Q: How can a nanobody grip a site where greasy helical side chains lie beside polar loops and charged residues? The target is an anti-sigma factor NepR domain-containing protein from Bradyrhizobium.

Target sequence: MNQDDDHELEEMFVGEMTEGYLDGRKEDSPEPSANRSQSYCHGFANGRDDLAKSPRLPAFMLRILAELAIKEDVRKLRAGRLH

Starting nanobody: QWQLVESGGGLVQAGGSLRLSCTASGFTLGLYAVGWYRQTAGNEREWVAAIFTPDLIGYADSVKGRFTISRDNAKNTVYLQMNSLKPEDTAVYYCAAYAILNTEKTKRYSYWGQGTPVTVSS

A model of the two together, with the target as the first chain:
């Protein structure tokens, strides 16, 4: 897969992270199901932190966790595409 | 049954040292980012240090150069080495673990310990 394909996939998972964040900011949203992406789950947790006004980790570490979530989601998607 | 347990707290003279331990049972701590926090009576809990990987560690400005966080995955433990202790470091110290990734092996997003008290006397 080339660099443009990775960029496109990463943008998709940034979108899922945003969706998770918006859901996590809603008090009555259910916890993410096992089928939700890593990016969605990271975003959801960030939304919960903002709802509680209490970040769970320092900002630099949250940025790194976001990057790792996206990388893992891309890896899983590419592994599925090889078949 | 999961547990995350802090230990190593106690009474120490200013300028002394303590090593706190944060030991997990029932889950693999190495799959988690781990933070240390401290709290005095009537105040908000203050972040002190965090470890993600051996190359990615952060400290609050108030403890830089005096405290060192480390991880031993074989012992399922994270340590906080506290040197050059000051009376201002007196607090109950907590560790917390947050999942790096949501996987079958990280069944809970977060774990919190119950705290270990540290008193630094003049």
């Amino acid at each position: 897969m080339n660099q443009d394909d990775d960029h496109e996939l990463e943008e998709m998972f940034v979108g899922e992270m945003t969706e998770g964040y918006l859901d996590g900011r809603k008090e009555d949203s259910p916890e993410p199901s096992a089928n939700r992406s890593q990016s969605y789950c990271h975003g959801f947790a960030n939304g919960r932190d903002d709802l509680a006004k209490s970040p769970r980790l320092p900002a630099f570490m949250l940025r790194i966790l976001a990057e790792l979530a996206i990388k893992e989601d891309v890896r899983k998607l590419r592994a599925g595409r090889l078949h | 049954q999961w547990q995350l347990v802090e230990s190593g707290g106690g009474l120490v003279q200013a300028g002394g040292s303590l090593r706190l331990s944060c030991t997990a049972s029932g889950f693999t701590l190495g799959l988690y980012a781990v933070g240390w926090y401290r709290q005095t009576a009537g105040n908000e809990r203050e972040w002190v240090a965090a470890i993600f990987t051996p190359d990615l560690i952060g400290y609050a400005d108030s403890v830089k150069g005096r405290f060192t966080i480390s991880r031993d995955n074989a012992k399922n433990t994270v340590y906080l080495q506290m040197n050059s202790l000051k009376p201002e470091d007196t607090a109950v110290y907590y560790c917390a673990a947050y999942a790096i990734l949501n996987t079958e092996k990280t069944k809970r997003y977060s774990y919190w310990g119950q705290g270990t008290p540290v008193t630094v006397s003049s």

A: It has to cover nonpolar surface while leaving polar groups a partner or access to water. Every structure and binding effect here is computed rather than measured. Each candidate is compared with the parent, the best design so far, and numbering is sequential along each chain, following no antibody scheme.

Q: What does Ile57Trp do in the binder's CDR2?

A: The starting design has no reliable placement on the target, so its contacts are unknown. Predicted affinity is about the same with the larger ring, and the placement stays uncertain.

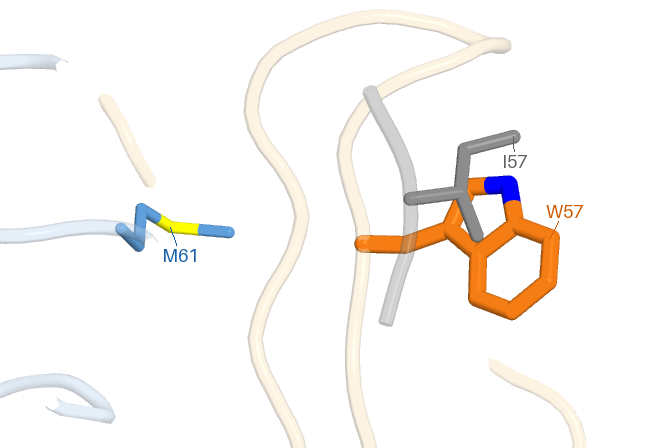
Ile57Trp near target Met61, with the old side chain gray, the new one orange and target residues blue. Here and below, any dashes link polar atoms that lie close in one sampled model; only those that persist from model to model count as bonds in the text.

Q: And Leu56Met next door?

A: Leu56 has no known partners either. Predicted binding hardly changes, and the more flexible side chain leaves the pose unsettled.

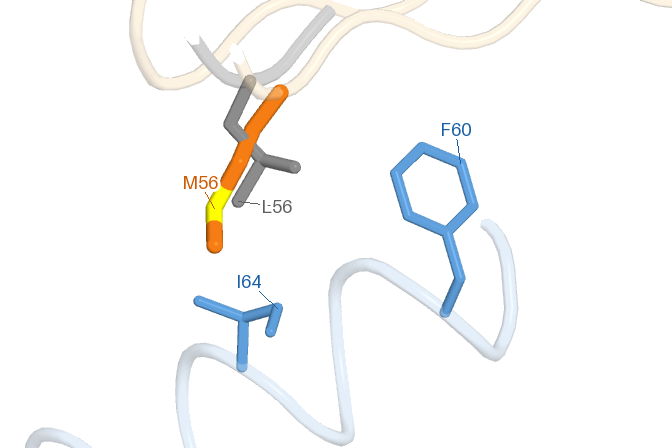
Leu56Met with target Phe60 and Ile64.

Q: What about Ala50Gln, also in CDR2?

A: Predicted affinity is lower. A longer, polar side chain may be hard to accommodate, though neither residue has dependable contacts to show it.

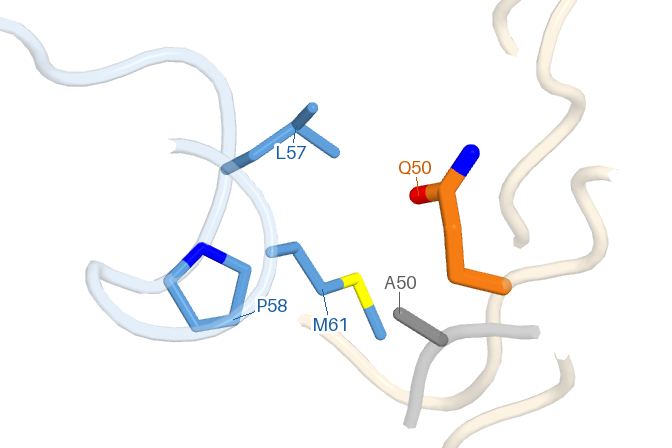
Ala50Gln with target Leu57, Pro58 and Met61.

Q: How does Ala50Asp compare with the parent?

A: It gives weaker predicted binding. The pose is again uncertain, so a penalty for burying charge is only a guess.

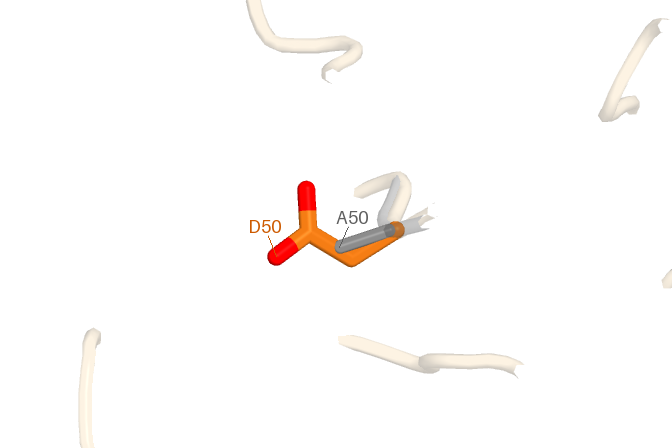
Ala50Asp, with the old binder laid onto the new pose and no target residue close enough to draw.

Q: And Ala50Gly?

A: Predicted binding is weaker here too, with no trustworthy pose. Alanine's methyl group may supply packing or backbone restraint that glycine lacks.

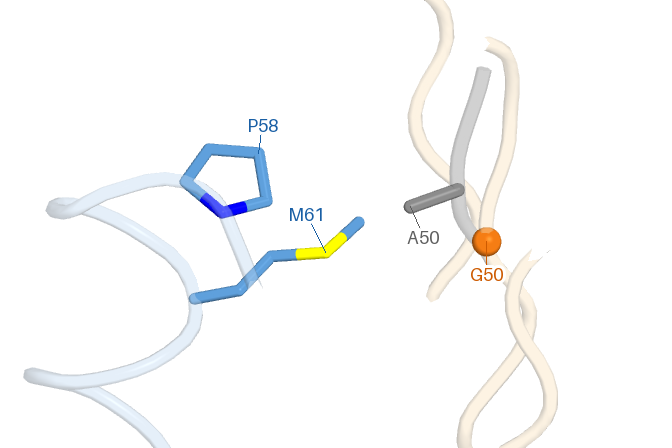
Ala50Gly with target Pro58 and Met61.

Q: What happens with Tyr109Trp in CDR3?

A: Exchanging these aromatic residues leaves predicted affinity essentially level. Neither ring can be assigned contacts.

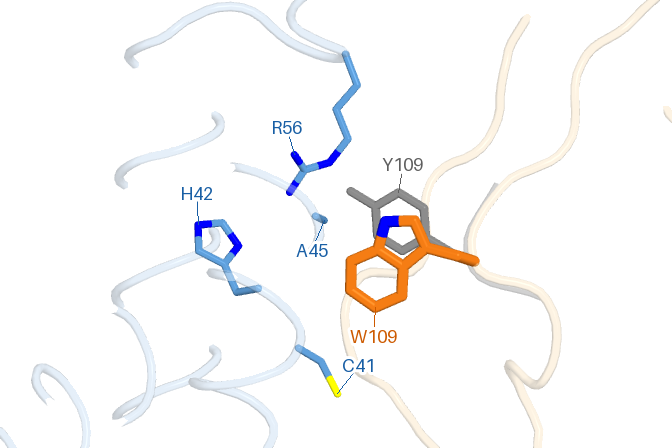
Tyr109Trp with target Cys41, His42, Ala45 and Arg56.

Q: What about Ala50Ile together with Asn102Thr in CDR3?

A: This candidate has lower predicted affinity and remains poorly placed. That fits a preference for alanine at binder position 50, but either mutation could be responsible.

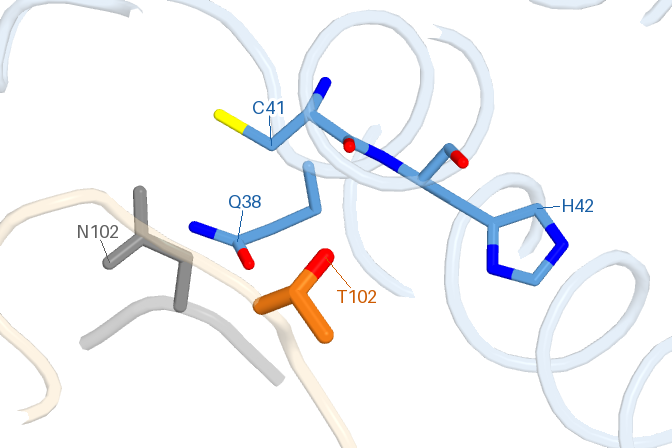
Asn102Thr with target Gln38, Cys41 and His42.

Q: And Phe52Ile in CDR2 with Thr103Leu in CDR3?

A: Predicted binding is much the same, with no reliable contacts before or after. The starting design is still the parent.

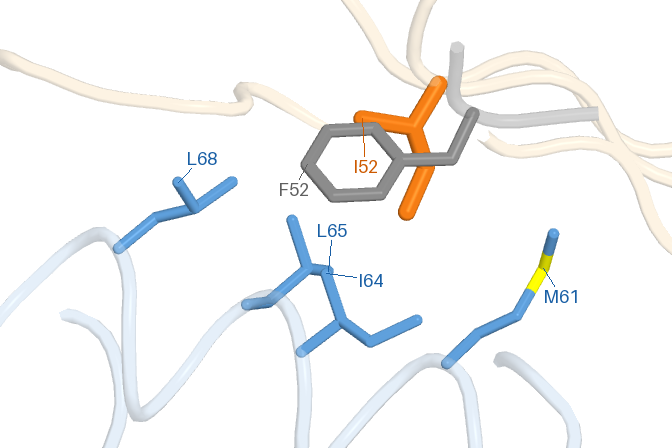
Phe52Ile with target Met61, Ile64, Leu65 and Leu68.

Q: What does Phe52Met do?

A: What Phe52 touches in the parent is unknown. With methionine, predicted binding is far stronger, and this candidate becomes the parent. It has a well-defined pose, with Met52 against target Met61, Ile64 and Leu65. A flexible, nonpolar chain probably fits this helical patch more easily than a rigid ring.

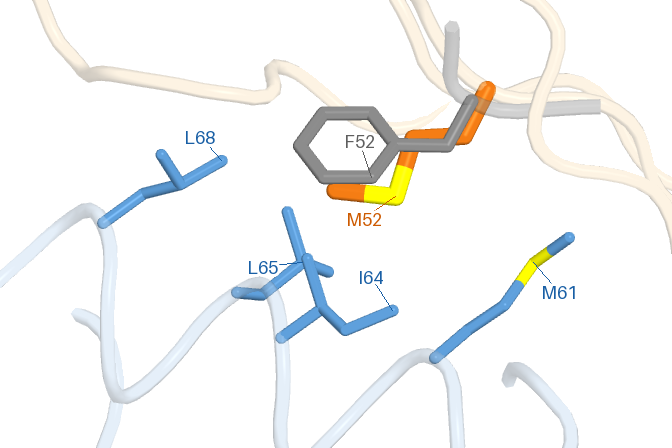
Phe52Met with target Met61, Ile64, Leu65 and Leu68.

Q: How about Leu101His with Asn102Val in CDR3?

A: Leu101 rests against target Gln38 and Glu72, while Asn102 uses its backbone to hydrogen-bond to Gln38. Predicted affinity is far lower, and the pose becomes uncertain again, so the parent stays. Polar histidine may spoil leucine's packing, or branched valine may distort the loop; the pair cannot tell us which.

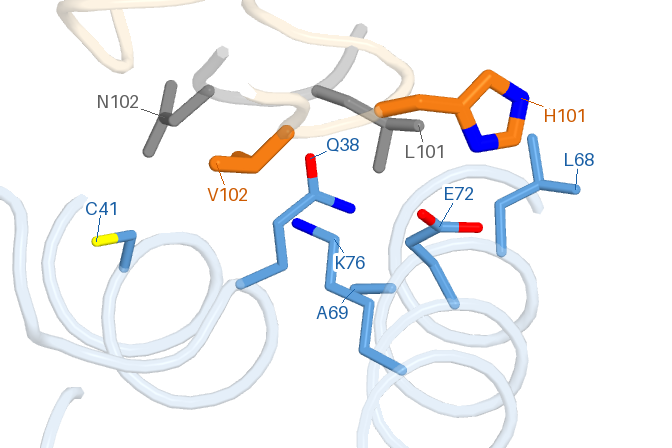
Leu101His and Asn102Val with target Gln38, Cys41, Leu68, Ala69, Glu72 and Lys76.

Q: And Asn102Arg alone?

A: Asn102 offers just that backbone bond to target Gln38. Predicted affinity is higher with arginine, which joins Met52 in the parent. Arg102 keeps the bond and adds hydrogen bonds to the backbone of target Pro32 and Ser33. Its long side chain probably carries donors to loop carbonyls that asparagine cannot reach.

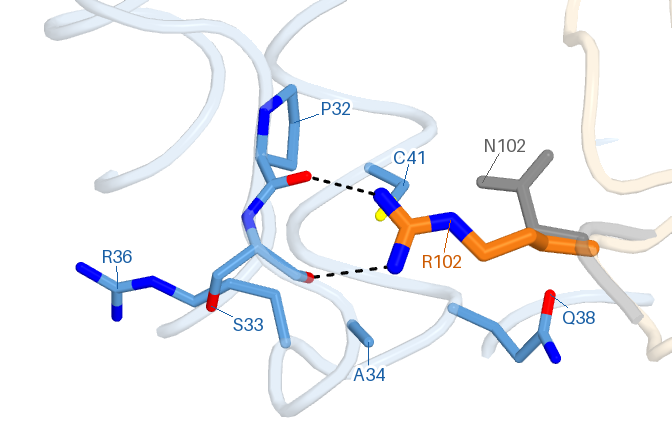
Asn102Arg with target Pro32, Ser33, Ala34, Arg36, Gln38 and Cys41.

Q: What does Met52Phe do in this background?

A: Met52 lies against target Met61, Ile64 and Leu65. Restoring phenylalanine makes predicted binding much weaker, so methionine stays. The ring touches the same residues, and binder Tyr37 even gains contact with target Arg56, so the contacts do not explain the loss. A poorer fit of shape is plausible.

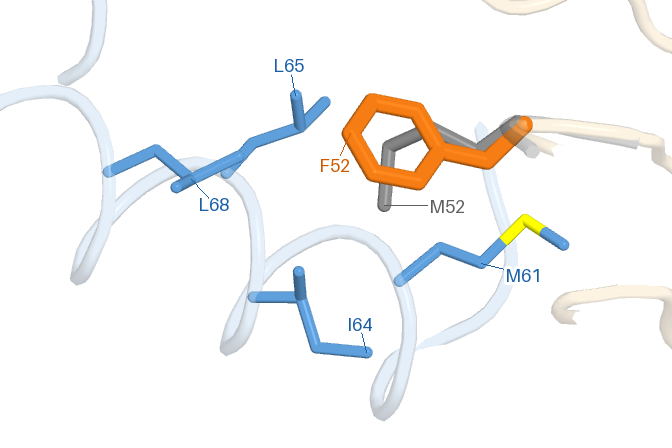
Met52Phe with target Met61, Ile64, Leu65 and Leu68.

Q: What about Ile100Arg with Arg102Met?

A: In CDR3, Ile100 touches target Leu65, and Arg102 bonds to target Pro32, Ser33 and Gln38. The pair has far lower predicted affinity and is not kept. Arg100 still meets Leu65, but Met102 retains only the backbone bond to Gln38. Losing the loop hydrogen bonds and putting a charge beside leucine could both contribute.

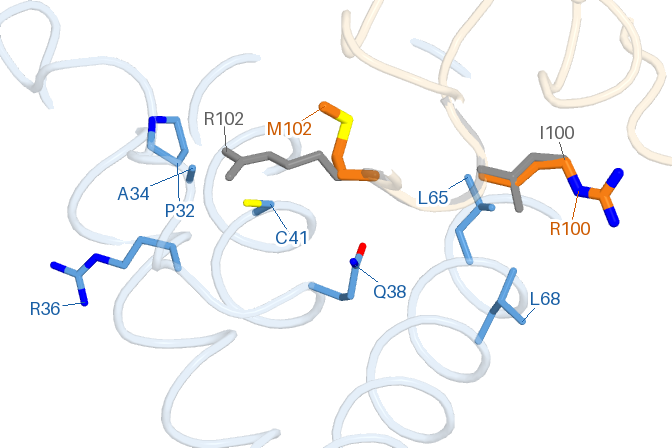
Ile100Arg and Arg102Met with target Pro32, Ala34, Arg36, Gln38, Leu65 and Leu68.

Q: And Met52Leu?

A: Met52 covers target Met61, Ile64 and Leu65. Predicted binding is about equal with leucine, and the parent is unchanged. Leu52 reaches the same residues, suggesting that either nonpolar chain suits the patch.

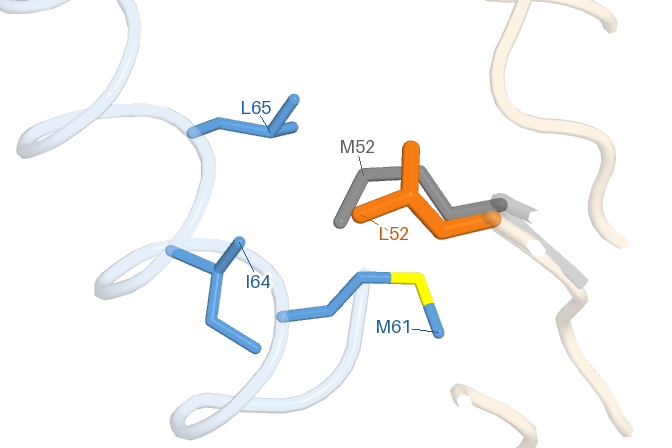
Met52Leu with target Met61, Ile64 and Leu65.

Q: What if Met52Leu comes with Leu56Ile?

A: Met52 has those same partners, while Leu56 touches only target Ile64. Together the mutations give stronger predicted binding, and both enter the parent. Leu52 and Ile56 each contact Met61 and Ile64, though position 52 no longer reaches Leu65. Since Met52Leu alone is neutral, the gain probably comes from Ile56 extending over Met61, perhaps with help from Leu52.

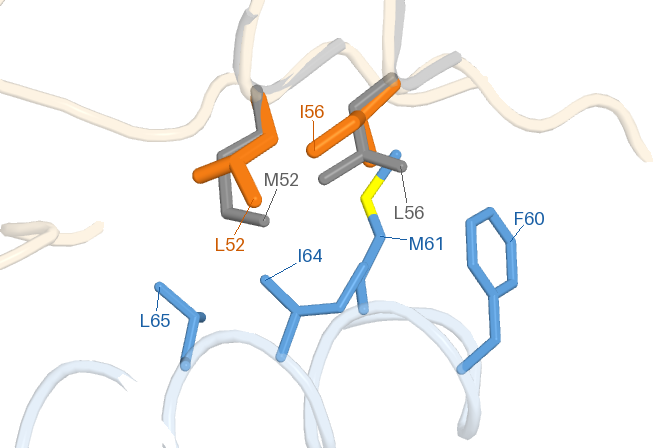
Met52Leu and Leu56Ile with target Phe60, Met61, Ile64 and Leu65.

Q: How does Ala50Gly fare with Ile100Thr?

A: Ala50 sits against target Met61, and Ile100 against target Leu65. Predicted affinity is much lower, so neither mutation is kept. Gly50 only grazes Met61, while Thr100 still meets Leu65. Binder Ile56 also loses Met61, and binder Tyr98 loses target Leu57. Removing nonpolar bulk seems to loosen the surrounding interface. Ala50Gly is unfavorable alone in the starting design, but its share here is unknown.

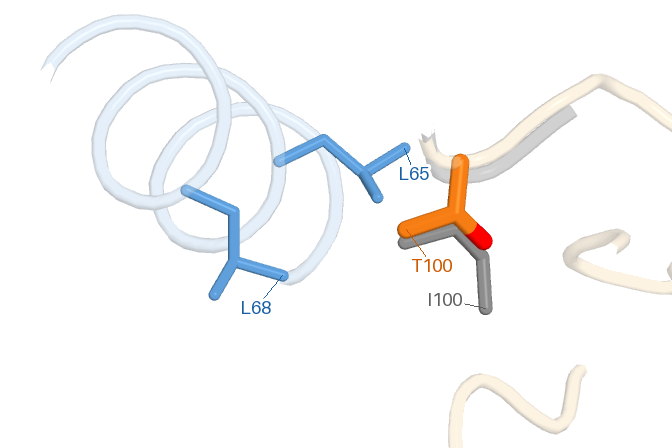
Ile100Thr with target Leu65 and Leu68.

Q: Which design is best overall?

A: The one carrying Phe52Leu, Leu56Ile and Asn102Arg relative to the start. Its predicted binding is far stronger than the starting design's, and its interface is modelled with confidence.

Final sequence: QWQLVESGGGLVQAGGSLRLSCTASGFTLGLYAVGWYRQTAGNEREWVAAILTPDIIGYADSVKGRFTISRDNAKNTVYLQMNSLKPEDTAVYYCAAYAILRTEKTKRYSYWGQGTPVTVSS

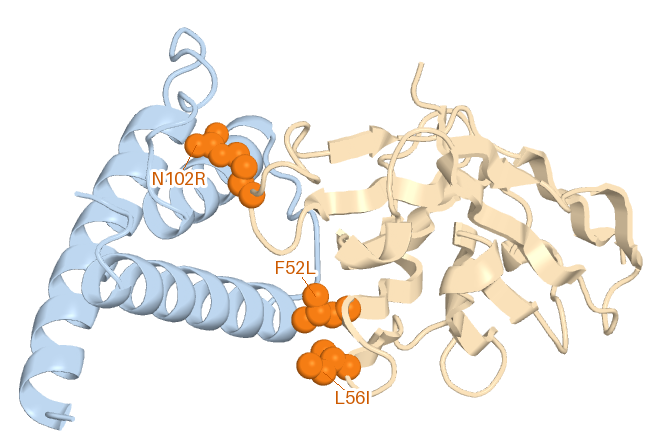
The final complex, with the target pale blue, the binder pale orange and side chains that differ from the start as orange spheres.

Q: What does this target want from a binder?

A: The predictions favor nonpolar, nonaromatic side chains along the target helix: binder Ala50 on Met61, Leu52 and Ile56 on Met61 and Ile64, and Ile100 on Leu65. Methionine also serves at position 52, at least alongside Leu56. At binder position 102 they favor arginine, which in the final model hydrogen-bonds to the backbone of target Pro32, Ser33, Ala34 and Arg36, and through its own backbone to Gln38. Beside it, binder Leu101 leans on target Gln38 and Glu72.

Binder aromatics complete the modelled interface, though their individual importance is not established. Tyr37 bonds to the backbone of target Arg56, Trp47 covers Pro58, Tyr98 meets Arg56 and Leu57, and Tyr109 touches Ala45 and both packs against and bonds to Arg56.

The predictions disfavor phenylalanine at binder position 52 and glycine, glutamine or aspartate at 50. Less certainly, because those mutations come in pairs, they also disfavor polar or charged replacements at 100 and 101, and a side chain at 102 that cannot donate hydrogen bonds to the target loop.